The target was a thioesterase from Leptospira: MQNSKIESRLLQTQEYFTEVRWQEIDQNQHVNNIVFLGYFDEARFRAMTQSGVDMNRLLKELHISPVVTKIELEYKNELTYPEKIRIDSKIRFEGKIKGFHDQYAYRLSDGKLVAVCIAHWFLMDIQKRKPIALSQIGIDPVNPELSSLN

The starting design was a 73-residue minibinder: GKKVKVLRAELLKYAKEWLEMAENGEIDRETAEFAIELLEEVVDDEDFDEDDEDDRFFKYVFEEMRAFREANN

A model of the two together, with the target as the first chain:
Amino acid sequence: MQNSKIESRLLQTQEYFTEVRWQEIDQNQHVNNIVFLGYFDEARFRAMTQSGVDMNRLLKELHISPVVTKIELEYKNELTYPEKIRIDSKIRFEGKIKGFHDQYAYRLSDGKLVAVCIAHWFLMDIQKRKPIALSQIGIDPVNPELSSLN
Amino acid sequence: GKKVKVLRAELLKYAKEWLEMAENGEIDRETAEFAIELLEEVVDDEDFDEDDEDDRFFKYVFEEMRAFREANN
């Protein structure tokens, strides 16, 4: 029962708002890939905490840490200064151990999509030095469409 | 659209640890199976680069974990 509620909130799109800082603009007057990676990384952390996952307990008490295995980042439109950004993040799972975040960054001045990110990750038990199944933290990796329909 | 390859420093650290655990007889079957699944994603990635030292190491660990699994069947 409790895990089902957490999974339901996890599957909802989570919003994160930020803005371009002047120092983030490169010599071509654009935000570079390292800065975008930072925005998306913070958005993933925020999406987990906003959905009700106690990240502090996982990291500090249980010694469980997410580890990124792949980032697919695609630019759609330029991001310059000044600008405000909304990042929408949606989680999904595959098998026992693989997690994903599908992320979309929009610039607020005109609502255009500026970048898309797919992050691939798994959970690591840092003390035992082993990957762990998502079910060990109360996530039942079920097809989201099937779970949502119930 | 431009795609970006991200350095996998944390995965590299853990691949080194899993290899050490296997060599010392300290890795269990479940860990080896999960490591295989995770490293397969790297090895089968369209961006896998045989000229990159880290990618070659990921492939080496992938094959060593598979060998461990086969030897312990």
């Amino acid at each position: 029962m409790q895990n089902s509620k957490i999974e339901s909130r996890l599957l909802q799109t989570q919003e994160y708002f930020t803005e371009v800082r002047w120092q983030e603009i490169d010599q071509n007057q654009h935000v570079n890939n390292i800065v975008f990676l930072g925005y998306f990384d913070e958005a993933r952390f925020r999406a987990m905490t906003q959905s009700g996952v106690d990240m502090n307990r996982l990291l500090k008490e249980l010694h469980i840490s997410p580890v990124v295995t792949k980032i697919e980042l695609e630019y759609k439109n330029e991001l310059t200064y000044p600008e405000k950004i909304r990042i929408d993040s949606k989680i999904r799972f595959e098998g026992k151990i693989k997690g994903f975040h599908d992320q979309y960054a929009y610039r607020l001045s005109d609502g255009k999509l500026v970048a898309v990110c797919i992050a691939h990750w798994f959970l690591m038990d840092i003390q035992k030095r082993k990957p762990i199944a998502l079910s060990q933290i109360g996530i039942d990796p079920v097809n989201p469409e099937l779970s949502s329909l119930n | 659209g431009k795609k970006v390859k991200v350095l996998r420093a944390e995965l590299l650290k853990y691949a080194k640890e899993w290899l050490e655990m296997a060599e010392n007889g300290e890795i269990d079957r479940e860990t080896a199976e999960f490591a295989i699944e995770l490293l397969e994603e790297v090895v089968d990635d369209e961006d896998f680069d045989e000229d990159d030292e880290d990618d070659r190491f990921f492939k080496y660990v992938f094959e060593e974990m598979r060998a461990f699994r086969e030897a312990n069947n």

The site ran across the target's strands, from V67 to Y75 and over H120, F122 and M124, out to I97 and R129, K130 and P131. The binder laid its N-terminal loop along target residues 69 to 75 and covered the rest mainly with two helices. All structures and binding outcomes here are computational estimates, and none was measured. Mutations always refer to the binder, and each candidate was built from and compared with the incumbent, the best design up to that point.

The first candidate, Y14->F/I27->M, was predicted to destabilize the complex severely. In helix 1, Y14 had rested against target V67 and M124, whereas F14, lacking the hydroxyl, kept only M124. Loop position 27 made no lasting contact with either side chain. Binder E30 also lost its salt bridge to target K130, so the damage may have reached beyond the mutated sites.

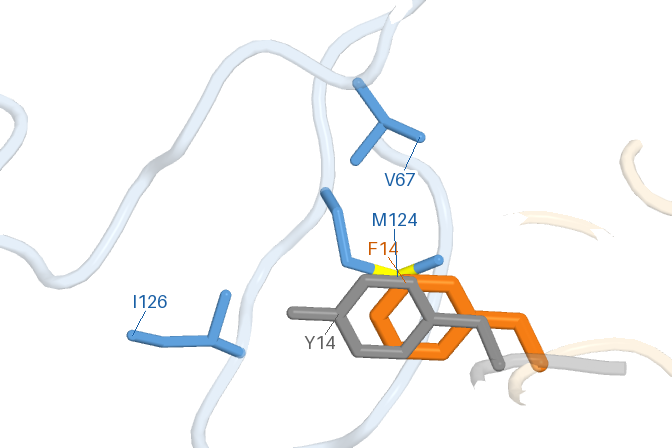
Y14->F beside target V67, M124 and I126, with the old side chain gray, the new one orange and the target's residues blue. Throughout, dashed lines are the polar contacts of just the one model drawn; the discussion ignores those that don't recur across predictions.

Y14->F/E41->S gave a much lower predicted affinity. This time F14 kept both partners. In helix 2, however, E41 had packed against and hydrogen-bonded to target H120, while serine only grazed target K98, probably being too short to reach the histidine. Binder W18 also came off target F122.

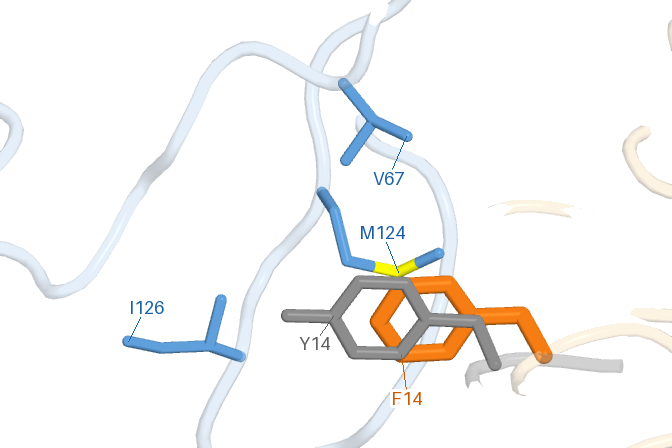
Y14->F with target V67, M124 and I126.

F34->Y/E41->K was predicted to be strongly deleterious. F34, in helix 2, had sat on target I97 and P131, but the mutant could not be placed reliably, so its contacts are unknown. A hydroxyl may suit that nonpolar patch poorly, and lysine cannot accept a hydrogen bond from target H120 as glutamate can.

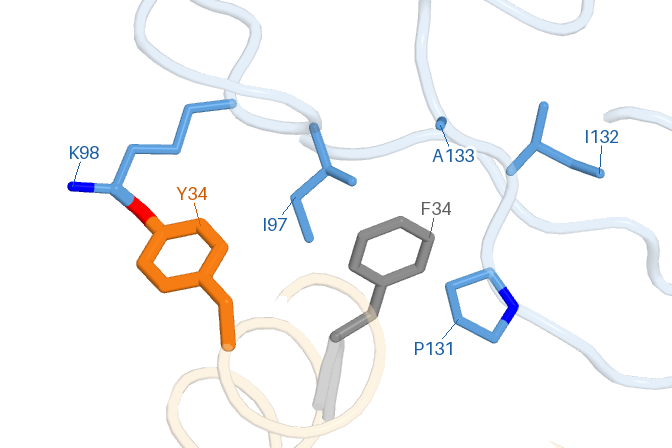
F34->Y among target I97, K98, P131, I132 and A133.

With K3->E/F34->L, predicted affinity was lower. L34 kept target I97 and P131 and added K96 and A133. In the N-terminal loop, K3 had only brushed target L73, whereas E3 formed a backbone hydrogen bond with it, bonded to N33 and lay against Y75. Meanwhile binder V4 lost target L73, V6 lost I71, and R8 lost its bond to the T69 backbone. The loop appears to have slid along the strand, and its new contacts may not have repaid the old ones.

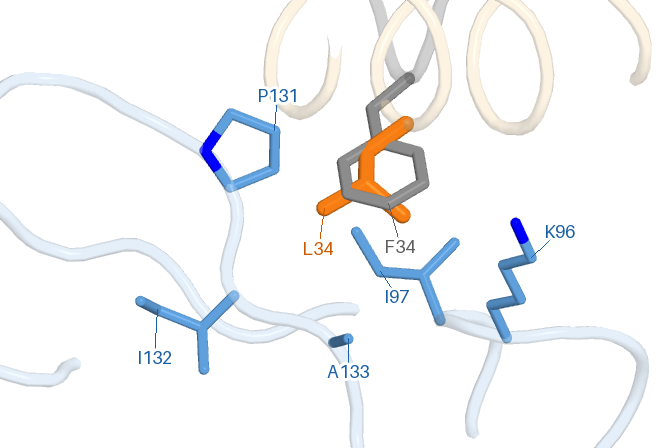
F34->L among target K96, I97, P131, I132 and A133.

Y14->E/D45->S was predicted to destabilize the complex greatly, and no dependable binding geometry emerged. It replaced the ring on target V67 and M124 with a charge, and removed the loop carboxylate that had paired with target K70. Either could have been costly.

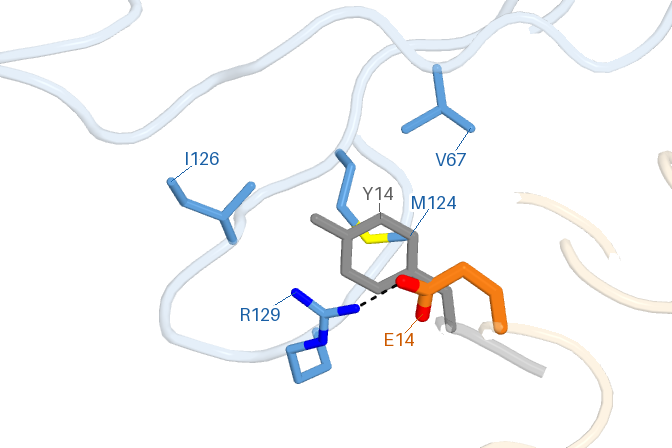
Y14->E near target V67, M124, I126 and R129.

For E10->T/Y14->D, the prediction was again strongly deleterious, with the binder's position unresolved. E10, in helix 1, had only skimmed target P66, V67 and V68. I would suspect D14 more, since a short, charged side chain is poor cover for valine and methionine, although threonine is also less comfortable in a helix.

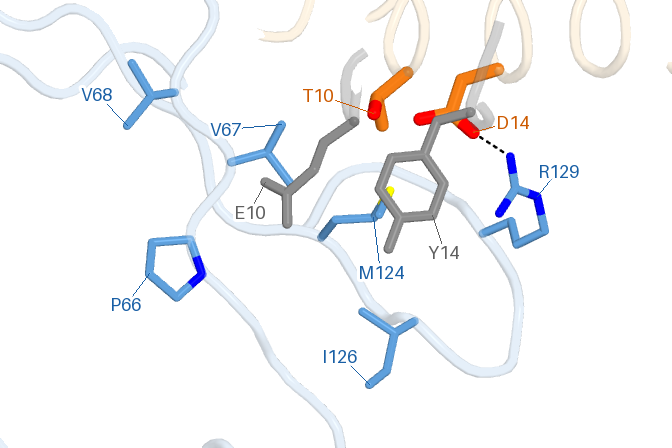
E10->T/Y14->D with target P66, V67, V68, M124, I126 and R129.

G1->H/D28->E lowered predicted affinity sharply and left the placement uncertain. The terminal G1 had scarcely met target E74 and Y75, and loop residue D28 had formed a salt bridge with target K130. Glutamate preserves that charge, so the old contacts do not explain so large a drop.

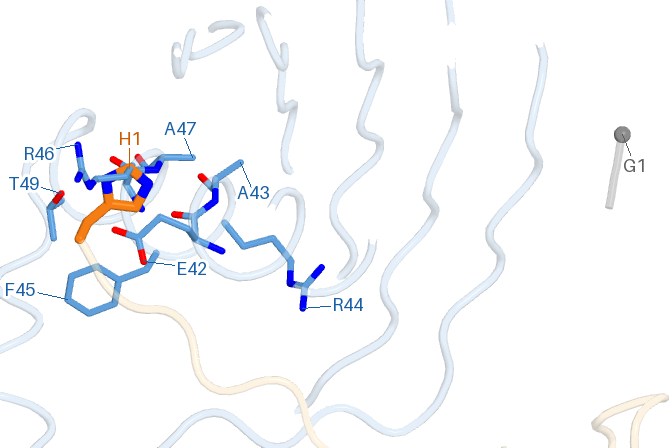
G1->H, with the variant laid onto the earlier design's pose and target E42 to R46, A47 and T49 drawn.

The pair E10->L/E37->D was predicted to be highly deleterious and yielded no trustworthy model of the complex. Leucine removed a charge at the rim of the site, while aspartate shortened a helix 2 side chain that had lain along target I97 and K98. Aspartate's low helix propensity might have contributed.

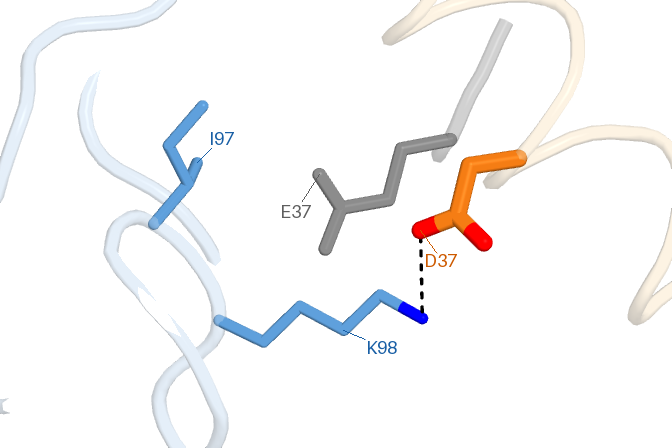
E37->D beside target I97 and K98.

K2->R/Y14->H was predicted to destabilize the complex. In the N-terminal loop, R2 traded lysine's packing on target Y75 for a backbone hydrogen bond. H14 still touched target V67 and M124, but the salt bridge from binder E30 to target K130 disappeared. The loss was milder than in the earlier candidates mutated at position 14, perhaps because histidine is both aromatic and polar, though the accompanying mutations differed.

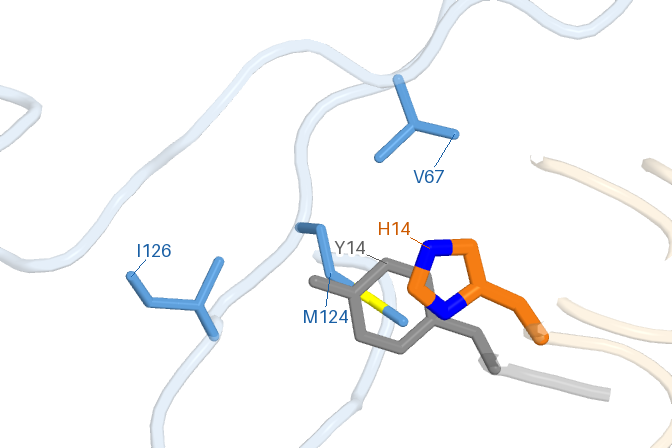
Y14->H with target V67, M124 and I126.

L7->K/M21->Q was predicted to stabilize the complex and became the incumbent. Loop position 7 had no persistent target contact before or after. In helix 1, M21 had leaned on target R129, and Q21 instead hydrogen-bonded to its backbone, while binder W18 gave up its own bond there. Binder E10 also settled onto target V67 and bonded to the V68 backbone, and K3 reached target E74. An amide plausibly suits exposed backbone better than methionine does, but lysine replacing a leucine may have helped too.

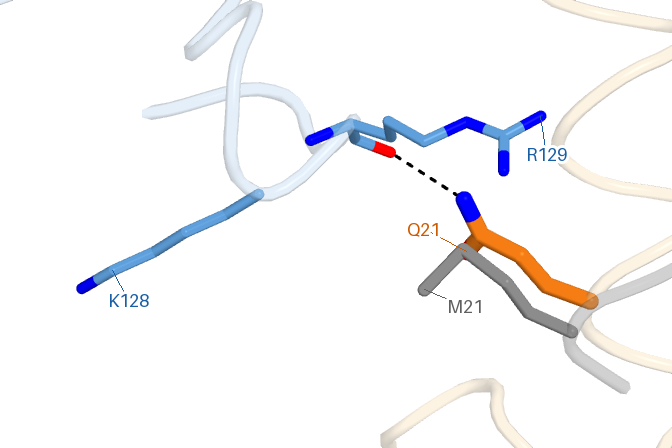
M21->Q next to target K128 and R129.

On that new background, L38->F/E41->N had far lower predicted affinity, and the binder found no convincing position. L38, in helix 2, had fitted against target I97, F122 and P131, where phenylalanine may be too bulky. Asparagine, like serine earlier, may fall short of target H120.

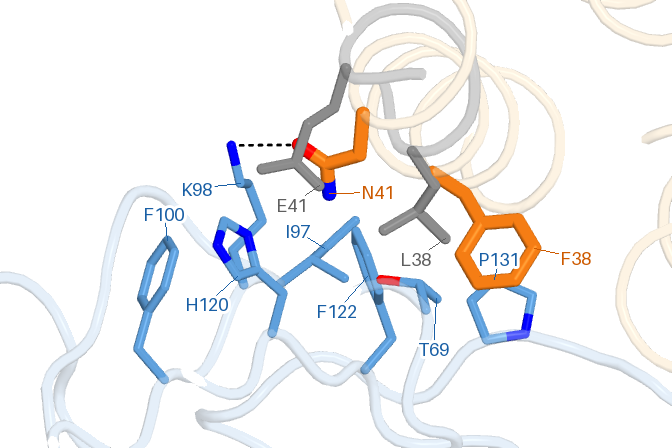
L38->F/E41->N with target T69, I97, K98, F100, H120, F122 and P131.

K2->M/E46->P was predicted to be beneficial, and it took over as the incumbent with K7 and Q21 retained. In the incumbent it replaced, K2 both packed on target Y75 and shared a backbone hydrogen bond with it, and M2 did the same. Loop position 46 stayed free of stable contacts, so the contacts do not explain the gain. Methionine could be a better neighbor for an aromatic ring, or proline could have stiffened the loop just after D45.

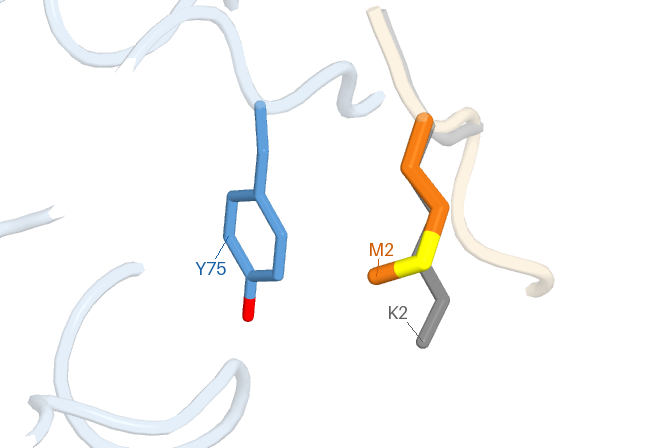
K2->M against target Y75.

Predicted affinity fell with E37->D/L38->I, although the local helix 2 contacts looked reasonable. D37 stayed on target I97 and formed a salt bridge with K98, and I38 added target P131 to the I97 and F122 that leucine was then touching. Farther away, binder V4 lost target Y75 and its backbone bond to L73. Both new residues are poorer helix formers, which might have disturbed the overall fit.

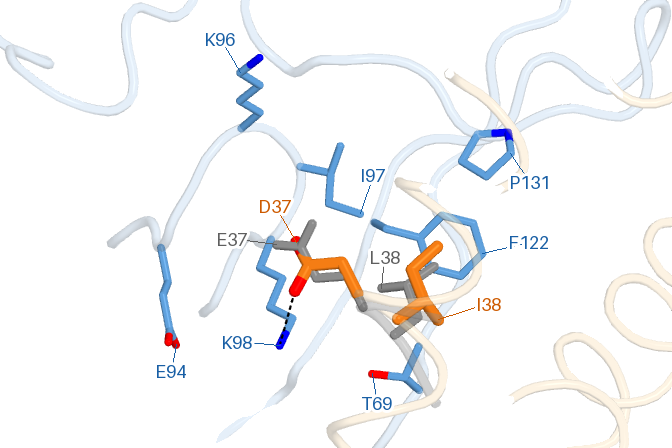
E37->D/L38->I with target T69, E94, K96, I97, K98, F122 and P131.

V4->N/F34->A was predicted to destabilize the complex substantially. In the N-terminal loop, V4 had nestled among target N33, L73 and Y75 and paired with the L73 backbone, whereas N4 merely grazed I71. Binder M2 let go of target Y75 and V6 of L37, suggesting that the loop peeled away without its nonpolar anchor. A34 kept target I97 and P131 but lost I132, which may have added to the cost.

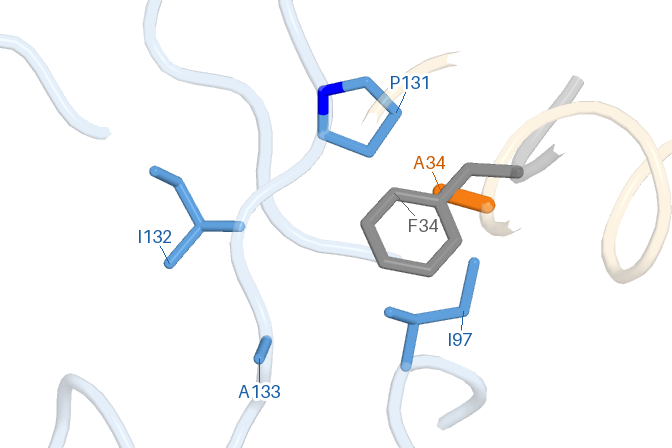
F34->A near target I97, P131, I132 and A133.

G1->H/K3->T came out as deleterious in the prediction. Position 1 remained marginal, but K3 had lain against target E74, and T3 made only glancing contact with target K70, I71 and L73. The backbone bonds from binder M2 to target Y75 and from V4 to L73 both vanished. Lysine's length and charge beside the glutamate may have helped hold the loop in register.

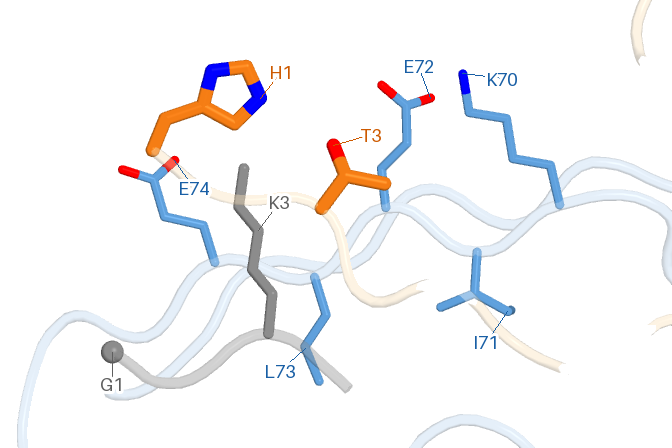
G1->H/K3->T, with the old binder laid onto the new pose and target K70, I71, E72, L73 and E74 drawn.

V4->N/Y14->F produced a steep drop in predicted affinity, with no credible placement of the binder. It altered both the valine on target N33, L73 and Y75 and the tyrosine on V67 and M124. Each mutation had appeared in large predicted losses before, but neither was ever tested alone.

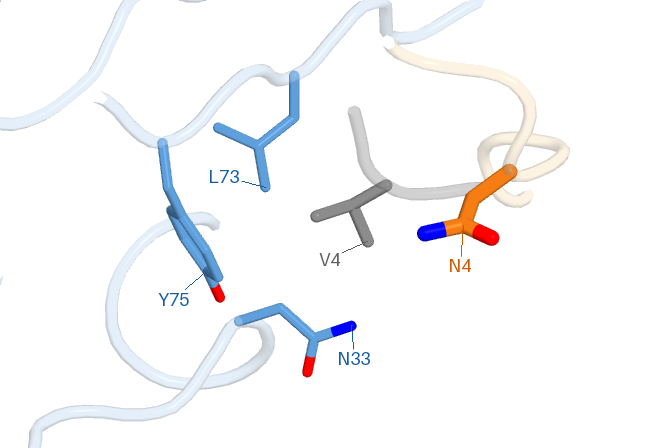
V4->N, with the variant laid onto the earlier design's pose, beside target N33, L73 and Y75.

The best design overall carried K2->M/L7->K/M21->Q/E46->P, with a confidently modelled interface and a predicted affinity far above that of the start: GMKVKVKRAELLKYAKEWLEQAENGEIDRETAEFAIELLEEVVDDPDFDEDDEDDRFFKYVFEEMRAFREANN

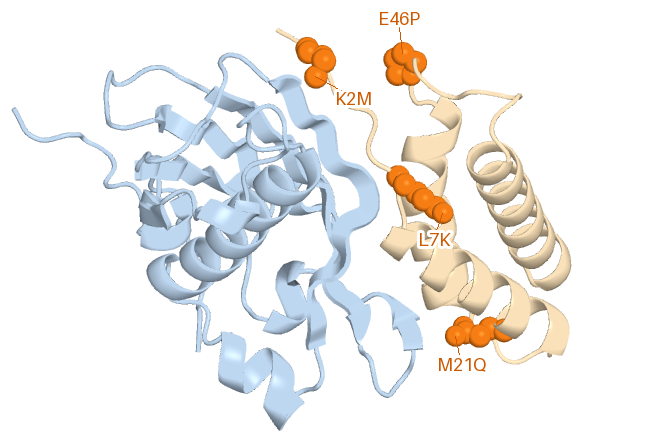
The whole final complex, with the target pale blue, the binder pale orange and the side chains that differ from the start as orange spheres.

Bearing in mind that mutations always came in pairs, the predictions favored an N-terminal loop paired with the backbone of target L73 and Y75, with methionine at binder position 2, lysine at 3 and valines at 4 and 6. They favored nonpolar cover for the middle of the site: Y14 on target V67 and M124, W18 on F122 and P131, and F34 and L38 around I97. Polar groups suited the edges, with binder Q21 on the target R129 backbone, E41 on H120, and E17, D28, E30 and D45 facing target R129, K130 and K70. They disfavored every candidate that replaced Y14, F34, L38 or E41, shortened E37, put asparagine at position 4 or pulled the N-terminal loop out of register, even when new contacts appeared elsewhere.